A surface built largely from alanine and glycine offers a binder few side chains to grip and little opportunity for charge pairing. The site examined here, on a dinitrogenase iron-molybdenum cofactor biosynthesis domain-containing protein from Synergistaceae, posed this problem: small helical residues lay among a methionine and scattered polar groups, next to a loop. No binding was measured, and all structures and outcomes came from a structure prediction model.

Target sequence: MTIAVAAEGNTGDSKTSDRFARSPWFLLFSEDGRFLKALKTDPSEHGAAAMAVGLLAENGVQVVLAPQLGPNAVTALRQGDIKAYACSAATAQEAVKLYLSGDLERLA

Starting nanobody sequence: QVQLVESGGGLVQAGGSLRLSCAASGSIPGAKFRGWYRQAPGKQRELVAAIFKSGFTFYADSVKGRFTLSRDNAKNTVYLQMNSLKPEDTAVYYCNVYLGRSYWGQGTQVTVSS

Computed backbone of the complex, before any changes:
Amino acid sequence: MTIAVAAEGNTGDSKTSDRFARSPWFLLFSEDGRFLKALKTDPSEHGAAAMAVGLLAENGVQVVLAPQLGPNAVTALRQGDIKAYACSAATAQEAVKLYLSGDLERLA
Amino acid sequence: QVQLVESGGGLVQAGGSLRLSCAASGSIPGAKFRGWYRQAPGKQRELVAAIFKSGFTFYADSVKGRFTLSRDNAKNTVYLQMNSLKPEDTAVYYCNVYLGRSYWGQGTQVTVSS
């Protein structure tokens, strides 16, 4: 199981992003909290939510951590069978720790 | 280089069906994304349906259950089957492929009369 965090940088201690679909990076972690790799997004004027979910699905992501979701993101995540949890932690590594401890609220 | 050619548009009455085709010139086996966008007059282009390398398929809420995306790998072509068409589906439909960057077709007009 692979966990993704929307982030502003490409390292495991990078700042979490305020956005899901237009996040510049998704940082991937294993279910034991180990940083795996960074996925660079390709900013899109249209269809950003579907593009983001497509990228996550391609990489075997089953859980994503983000502060909030718009309706297009909820639609795309449901269609991709990816669970989303609310997180406003300062860094991606911290967000993953909170998720693994069961401290995050389900968004979708 | 990748060139995309759309076909299958036209005029149809509400409740009718159309099947759009998008043929790609050249090989695109590494494409992350193939899909259809549409743009109605005075509106921004919106994603209608897409298929991703992983097999993930997305449909906009406004078309889910009515439109079906499919592909024919031998012909390097994707199709959009559009059923139960409504006047609000009227738009120019654009094929799009993402392979390192976006490639777009010329667009095909779909007009649904009430």
């Amino acid at each position: 199981m692979t966990i993704a965090v929307a982030a502003e940088g490409n390292t495991g201690d990078s700042k979490t992003s305020d956005r899901f679909a237009r996040s510049p990076w998704f940082l991937l972690f294993s279910e034991d909290g180990r940083f795996l790799k960074a996925l660079k997004t390709d900013p899109s004027e249209h269809g950003a939510a579907a593009m983001a979910v497509g990228l996550l699905a391609e990489n075997g992501v089953q859980v994503v951590l983000a502060p909030q979701l718009g309706p297009n993101a909820v639609t795309a995540l449901r269609q991709g069978d990816i669970k989303a949890y609310a997180c406003s932690a300062a860094t991606a590594q911290e967000a993953v720790k909170l998720y693994l401890s069961g401290d995050l609220e389900r968004l979708a | 280089q990748v060139q995309l050619v759309e076909s299958g548009g036209g005029l149809v009455q509400a409740g009718g069906s159309l099947r759009l085709s998008c043929a790609a010139s050249g090989s695109i086996p590494g494409a992350k994304f193939r899909g259809w966008y549409r743009q109605a007059p005075g509106k921004q282009r919106e994603l209608v349906a897409a298929i991703f390398k992983s097999g993930f398929t997305f449909y906009a809420d406004s078309v889910k259950g009515r439109f079906t995306l499919s592909r024919d790998n031998a012909k390097n072509t994707v199709y959009l089957q559009m059923n139960s068409l409504k006047p609000e589906d009227t738009a120019v439909y654009y094929c799009n492929v993402y392979l390192g960057r976006s490639y777009w077709g010329q667009g095909t007009q779909v007009t649904v009369s009430s």

Residues were numbered sequentially along each chain, not by an antibody scheme. Initially, the binder's CDR2 lay across the target helices, its CDR1 touched target M51, and its framework and CDR3 reached the loop containing target D42, H46 and G47. Each step made one edit in the parent sequence, the best design up to that point.

The first step, F56N, replaced a CDR2 ring that rested against target V53, G54, Q79 and G80. Predicted binding was much weaker. The model could not place the variant reliably, probably because a small polar amide could not cover this glycine-rich patch.

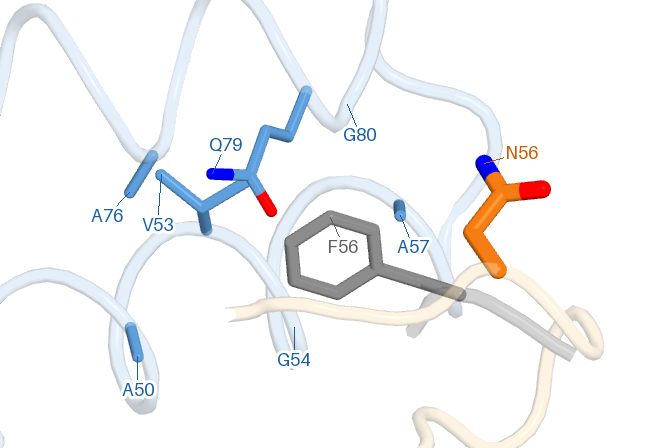
F56N overlaid on the parent's pose near target V53, G54, Q79 and G80, with the old side chain gray, the new one orange and target residues blue. Only one of the repeated predictions is pictured each time, with dashes for its possible hydrogen bonds; a bond that most other predictions lack is treated as absent in the text.

F56T put a short, branched side chain in place of the same ring. Predicted affinity fell sharply, again without a dependable binding geometry. Threonine presumably reached too little of the surface that phenylalanine had covered.

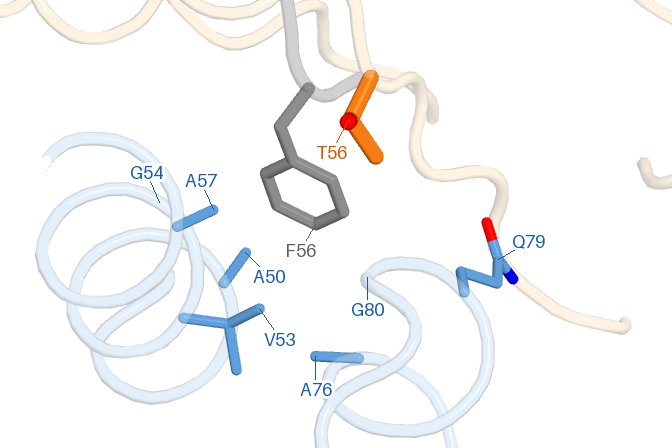
F56T beside target V53, G54, Q79 and G80.

K53R changed a CDR2 lysine that only grazed target E58. The modelled interaction got stronger, and the variant became the parent sequence. Arginine formed a salt bridge with E58, plausibly because its longer reach and broad guanidinium group met the carboxylate more easily.

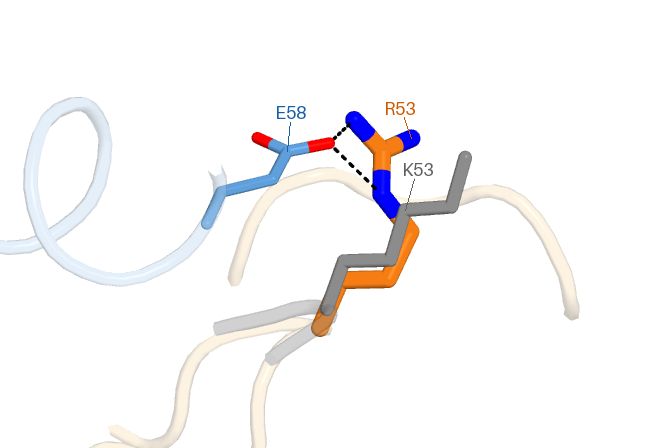
K53R beside target E58.

F52I altered the CDR2 ring lying over target A50, M51 and G54. Predicted binding was essentially unchanged, so F52 stayed. Isoleucine kept M51 and G54 but lost A50. Binder F33 and Y37 gained contacts with target G47, and binder W104 with target H46, while the R53 salt bridge and the loop contacts of binder R45 and L47 lapsed. These gains and losses may have balanced.

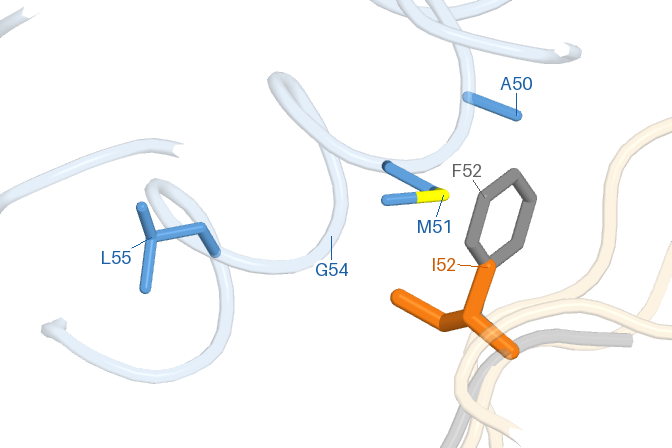
F52I near target A50, M51 and G54, with the old binder overlaid on the new pose.

In CDR3, Y98W enlarged a residue that had only marginal contact with target D42 in this parent. The variant was about as likely to bind, by the model, and was not kept. Tryptophan found no lasting contact, suggesting that this position contributed little.

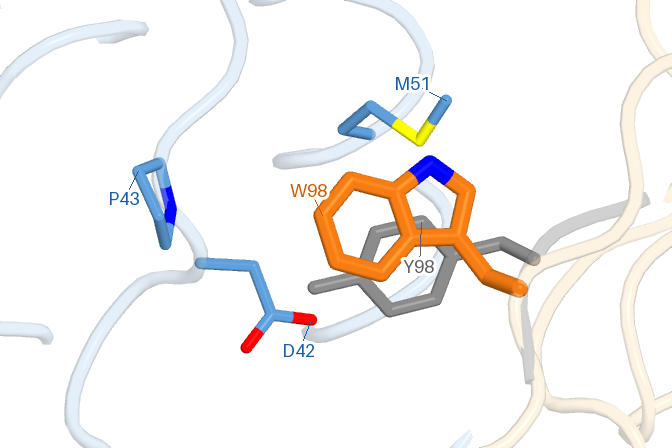
Y98W near target D42, P43 and M51.

T57Q lengthened a CDR2 side chain that scarcely reached target Q79. Predicted affinity held level, and T57 remained. Glutamine was just as peripheral, which probably explained the lack of effect.

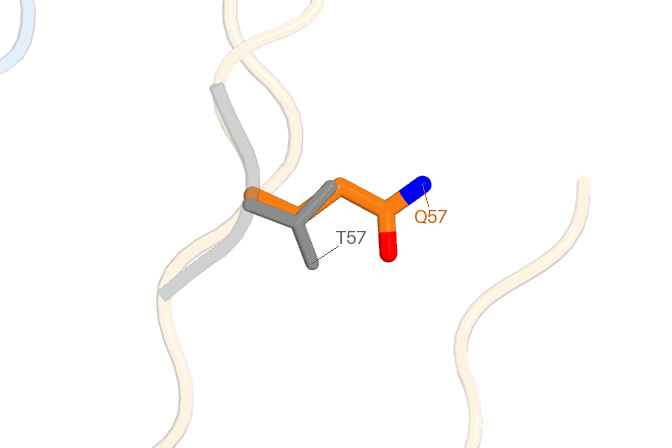
T57Q, with no target residue near enough to be shown.

R53S replaced the arginine that paired with target E58. Predicted binding was weaker, and the edit was dropped. Serine still hydrogen-bonded to E58, but a neutral hydroxyl was apparently a poorer partner for the carboxylate than a charged guanidinium.

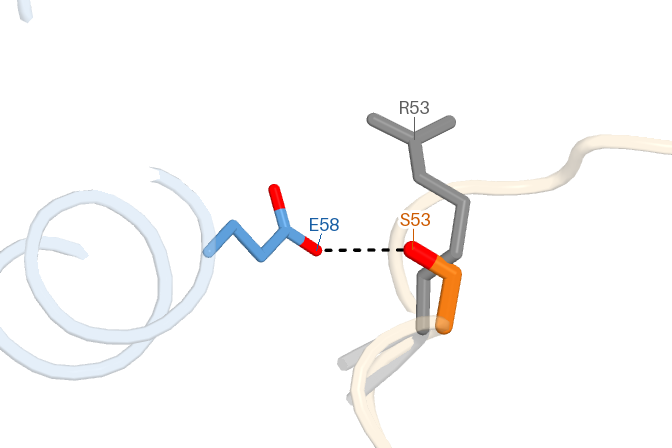
R53S beside target E58.

F56L exchanged the ring on target V53, G54, Q79 and G80 for an aliphatic group. The variant was far less likely to bind, by the model, and had no reliable placement. Taken with asparagine and threonine, this suggested that hydrophobicity alone was insufficient and that the patch needed a broad, flat side chain.

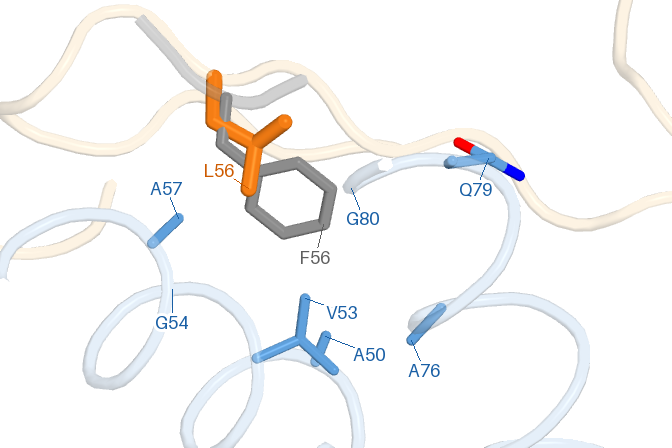
F56L beside target V53, G54, Q79 and G80.

S54E changed a CDR2 serine that sat against target E58. The modelled interaction got much weaker, and no convincing complex emerged. Repulsion between neighboring carboxylates was a likely cause, perhaps compounded by added bulk.

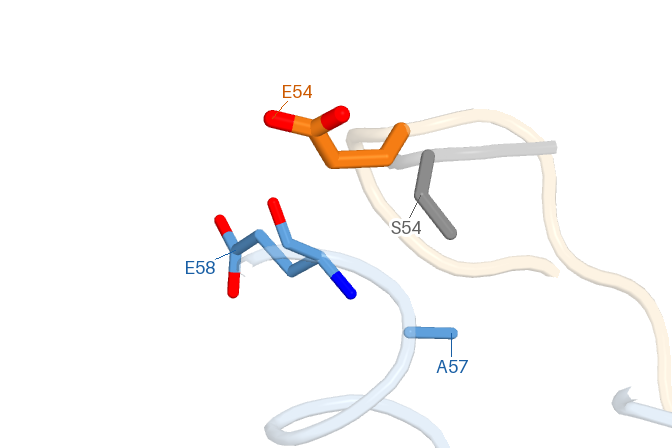
S54E beside target A57 and E58.

Y59H edited a CDR2 residue whose backbone hydrogen-bonded to target Q79. Predicted affinity neither rose nor fell appreciably, and Y59 was retained. Histidine preserved the bond, as expected for a contact made through the main chain.

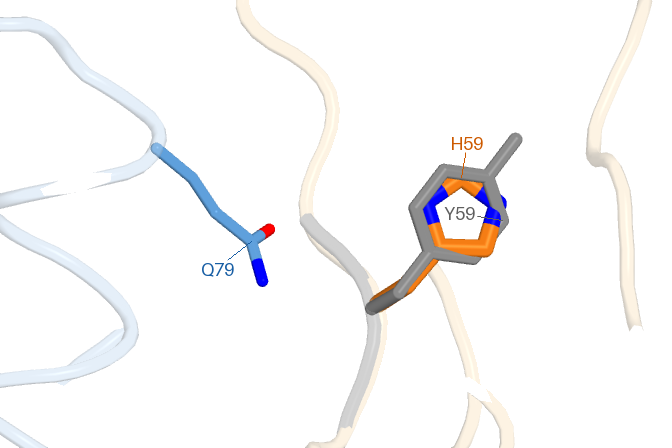
Y59H beside target Q79.

F52Y added a hydroxyl to the ring covering target A50, M51 and G54. Predicted affinity fell steeply, and the model settled on no trustworthy arrangement. Since the smaller, nonpolar isoleucine had been tolerated, the hydroxyl may have been crowded or buried without a partner.

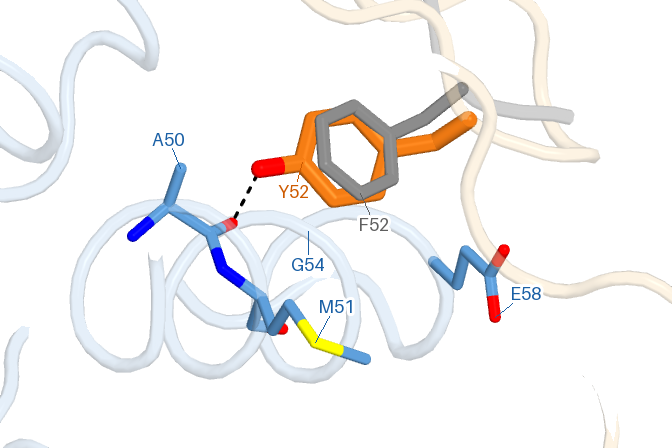
F52Y near target A50, M51, G54 and E58.

F58Y made the same chemical change to the CDR2 ring that, in this parent, lay against target A50 and A76. The edit was expected to enhance affinity and was carried forward alongside K53R. Tyrosine touched the same alanines, so the contacts did not explain the gain. Its hydroxyl may have suited the polar surroundings near target T75 and Q79.

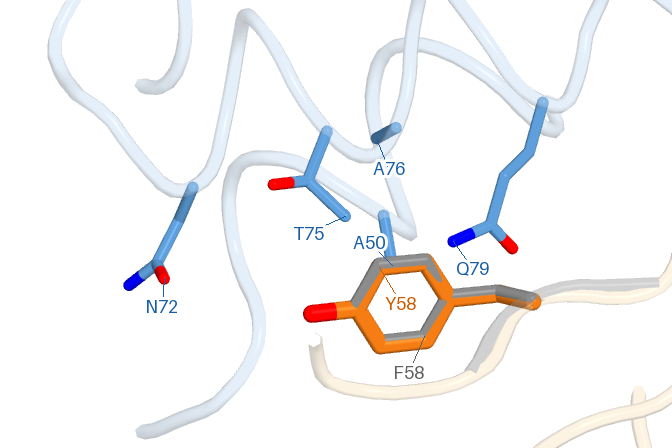
F58Y among target A50, N72, T75, A76 and Q79.

S54D placed a short acidic side chain where serine had touched target E58. Predicted binding was much weaker. Aspartate still lay against E58 and hydrogen-bonded to its backbone, while binder R45 lost its packing against target H46. As with glutamate, the proximity of like charges seemed the best explanation, and the extra hydrogen bond did not compensate.

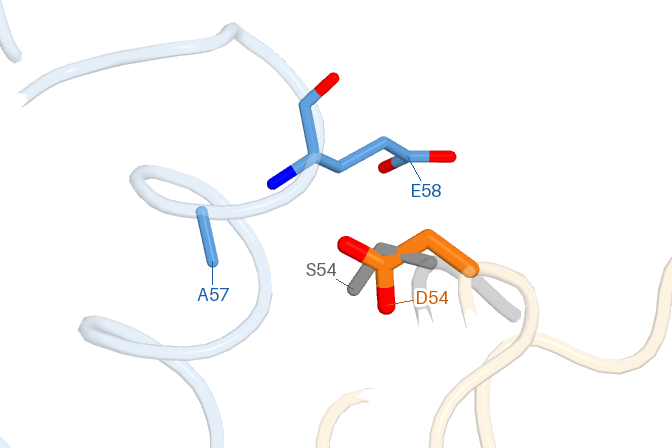
S54D beside target A57 and E58.

Y58L removed the aromatic ring from target A50 and A76. The modelled interaction got weaker, and Y58 stayed. Leucine touched both alanines and target Q79, while binder S54 gained hydrogen bonds to target E58 and binder F56 reached target A57. However, binder R45 lost its backbone bond to target H46, and binder L47 left target G47. The smaller side chain may have let the nanobody tilt away from the loop.

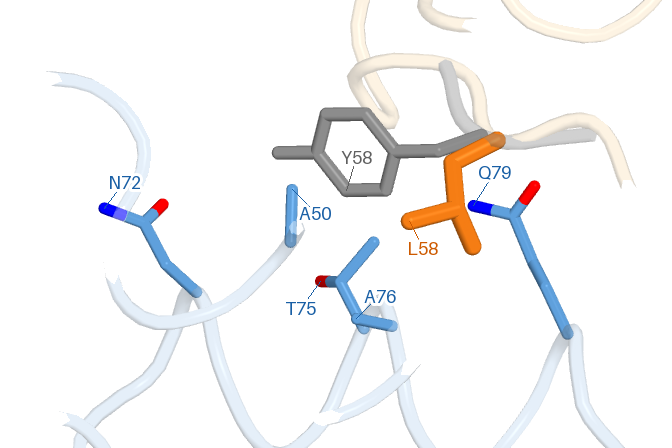
Y58L among target A50, T75, A76 and Q79.

Y58T set a still smaller residue in place of the ring on those alanines. This was expected to reduce affinity greatly. No well-defined complex was obtained, consistent with a position that needed substantial nonpolar area and was best served by a ring.

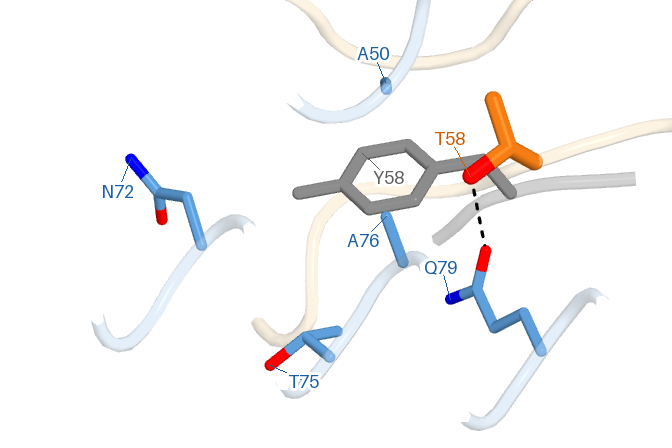
Y58T among target A50, T75, A76 and Q79.

In CDR1, F33H replaced the phenylalanine resting on target M51. Predicted affinity rose, and H33 joined R53 and Y58 in the parent sequence. Histidine kept the M51 contact, leaving the improvement unexplained by contacts alone. A smaller, more polar ring may have been easier to accommodate there.

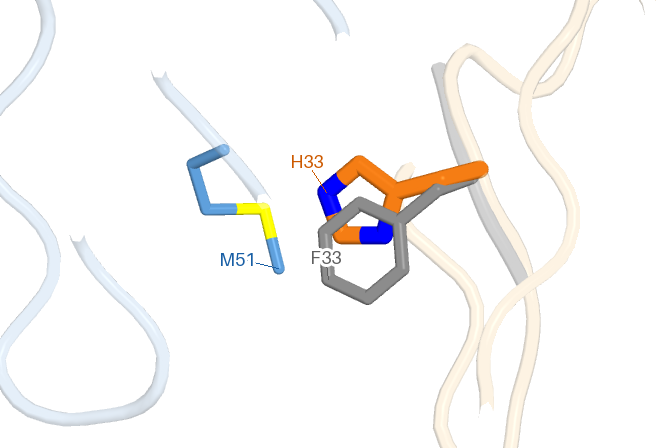
F33H beside target M51.

Y58L was then made in the H33 background, where tyrosine still lay on target A50 and A76. The variant was less likely to bind, by the model, and was set aside. Leucine again added target Q79, and binder S54 again hydrogen-bonded to target E58. Binder F52 shifted from target A50 toward E58, while the R53 salt bridge and the contact of binder L47 with target G47 disappeared. In both backgrounds, the ring appeared to help seat the wider interface.

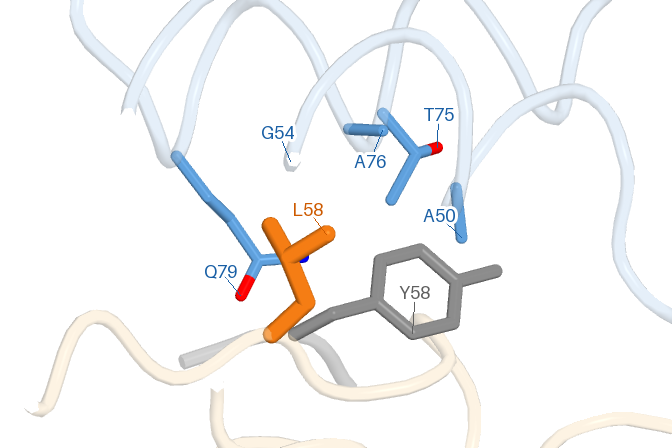
Y58L in the H33 background, near target A50, G54, A76 and Q79.

The best design combined F33H/K53R/F58Y. Its predicted binding was much stronger than that of the starting nanobody, and its interface was modelled with confidence.

Final sequence: QVQLVESGGGLVQAGGSLRLSCAASGSIPGAKHRGWYRQAPGKQRELVAAIFRSGFTYYADSVKGRFTLSRDNAKNTVYLQMNSLKPEDTAVYYCNVYLGRSYWGQGTQVTVSS

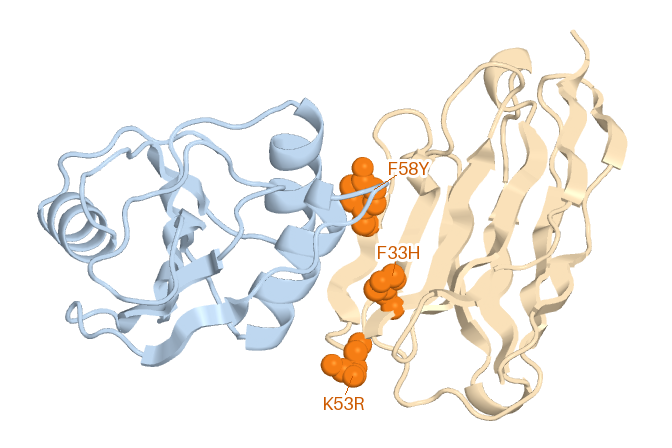
The final complex, with the target pale blue, the binder pale orange and the F33H/K53R/F58Y side chains as orange spheres.

Overall, the predictions favored broad side chains over the target's small helical residues. The binder needed phenylalanine at 56, over target V53, G54, Q79 and G80, and a ring at 58, preferably tyrosine, over target A50 and A76. Position 52 accepted nonpolar phenylalanine or isoleucine against target M51 and G54, and histidine was preferred to phenylalanine at 33. Target E58 was best met by arginine at binder position 53, with a small, neutral serine at 54. Binder positions 57, 59 and 98 tolerated the single substitution tried at each, while the framework contacts of Y37, R45, L47 and D61 were not tested by edits. The changes to avoid, by the model, were smaller nonaromatic residues at 56 or 58, tyrosine at 52, loss of the positive charge at 53, and an acidic side chain at 54.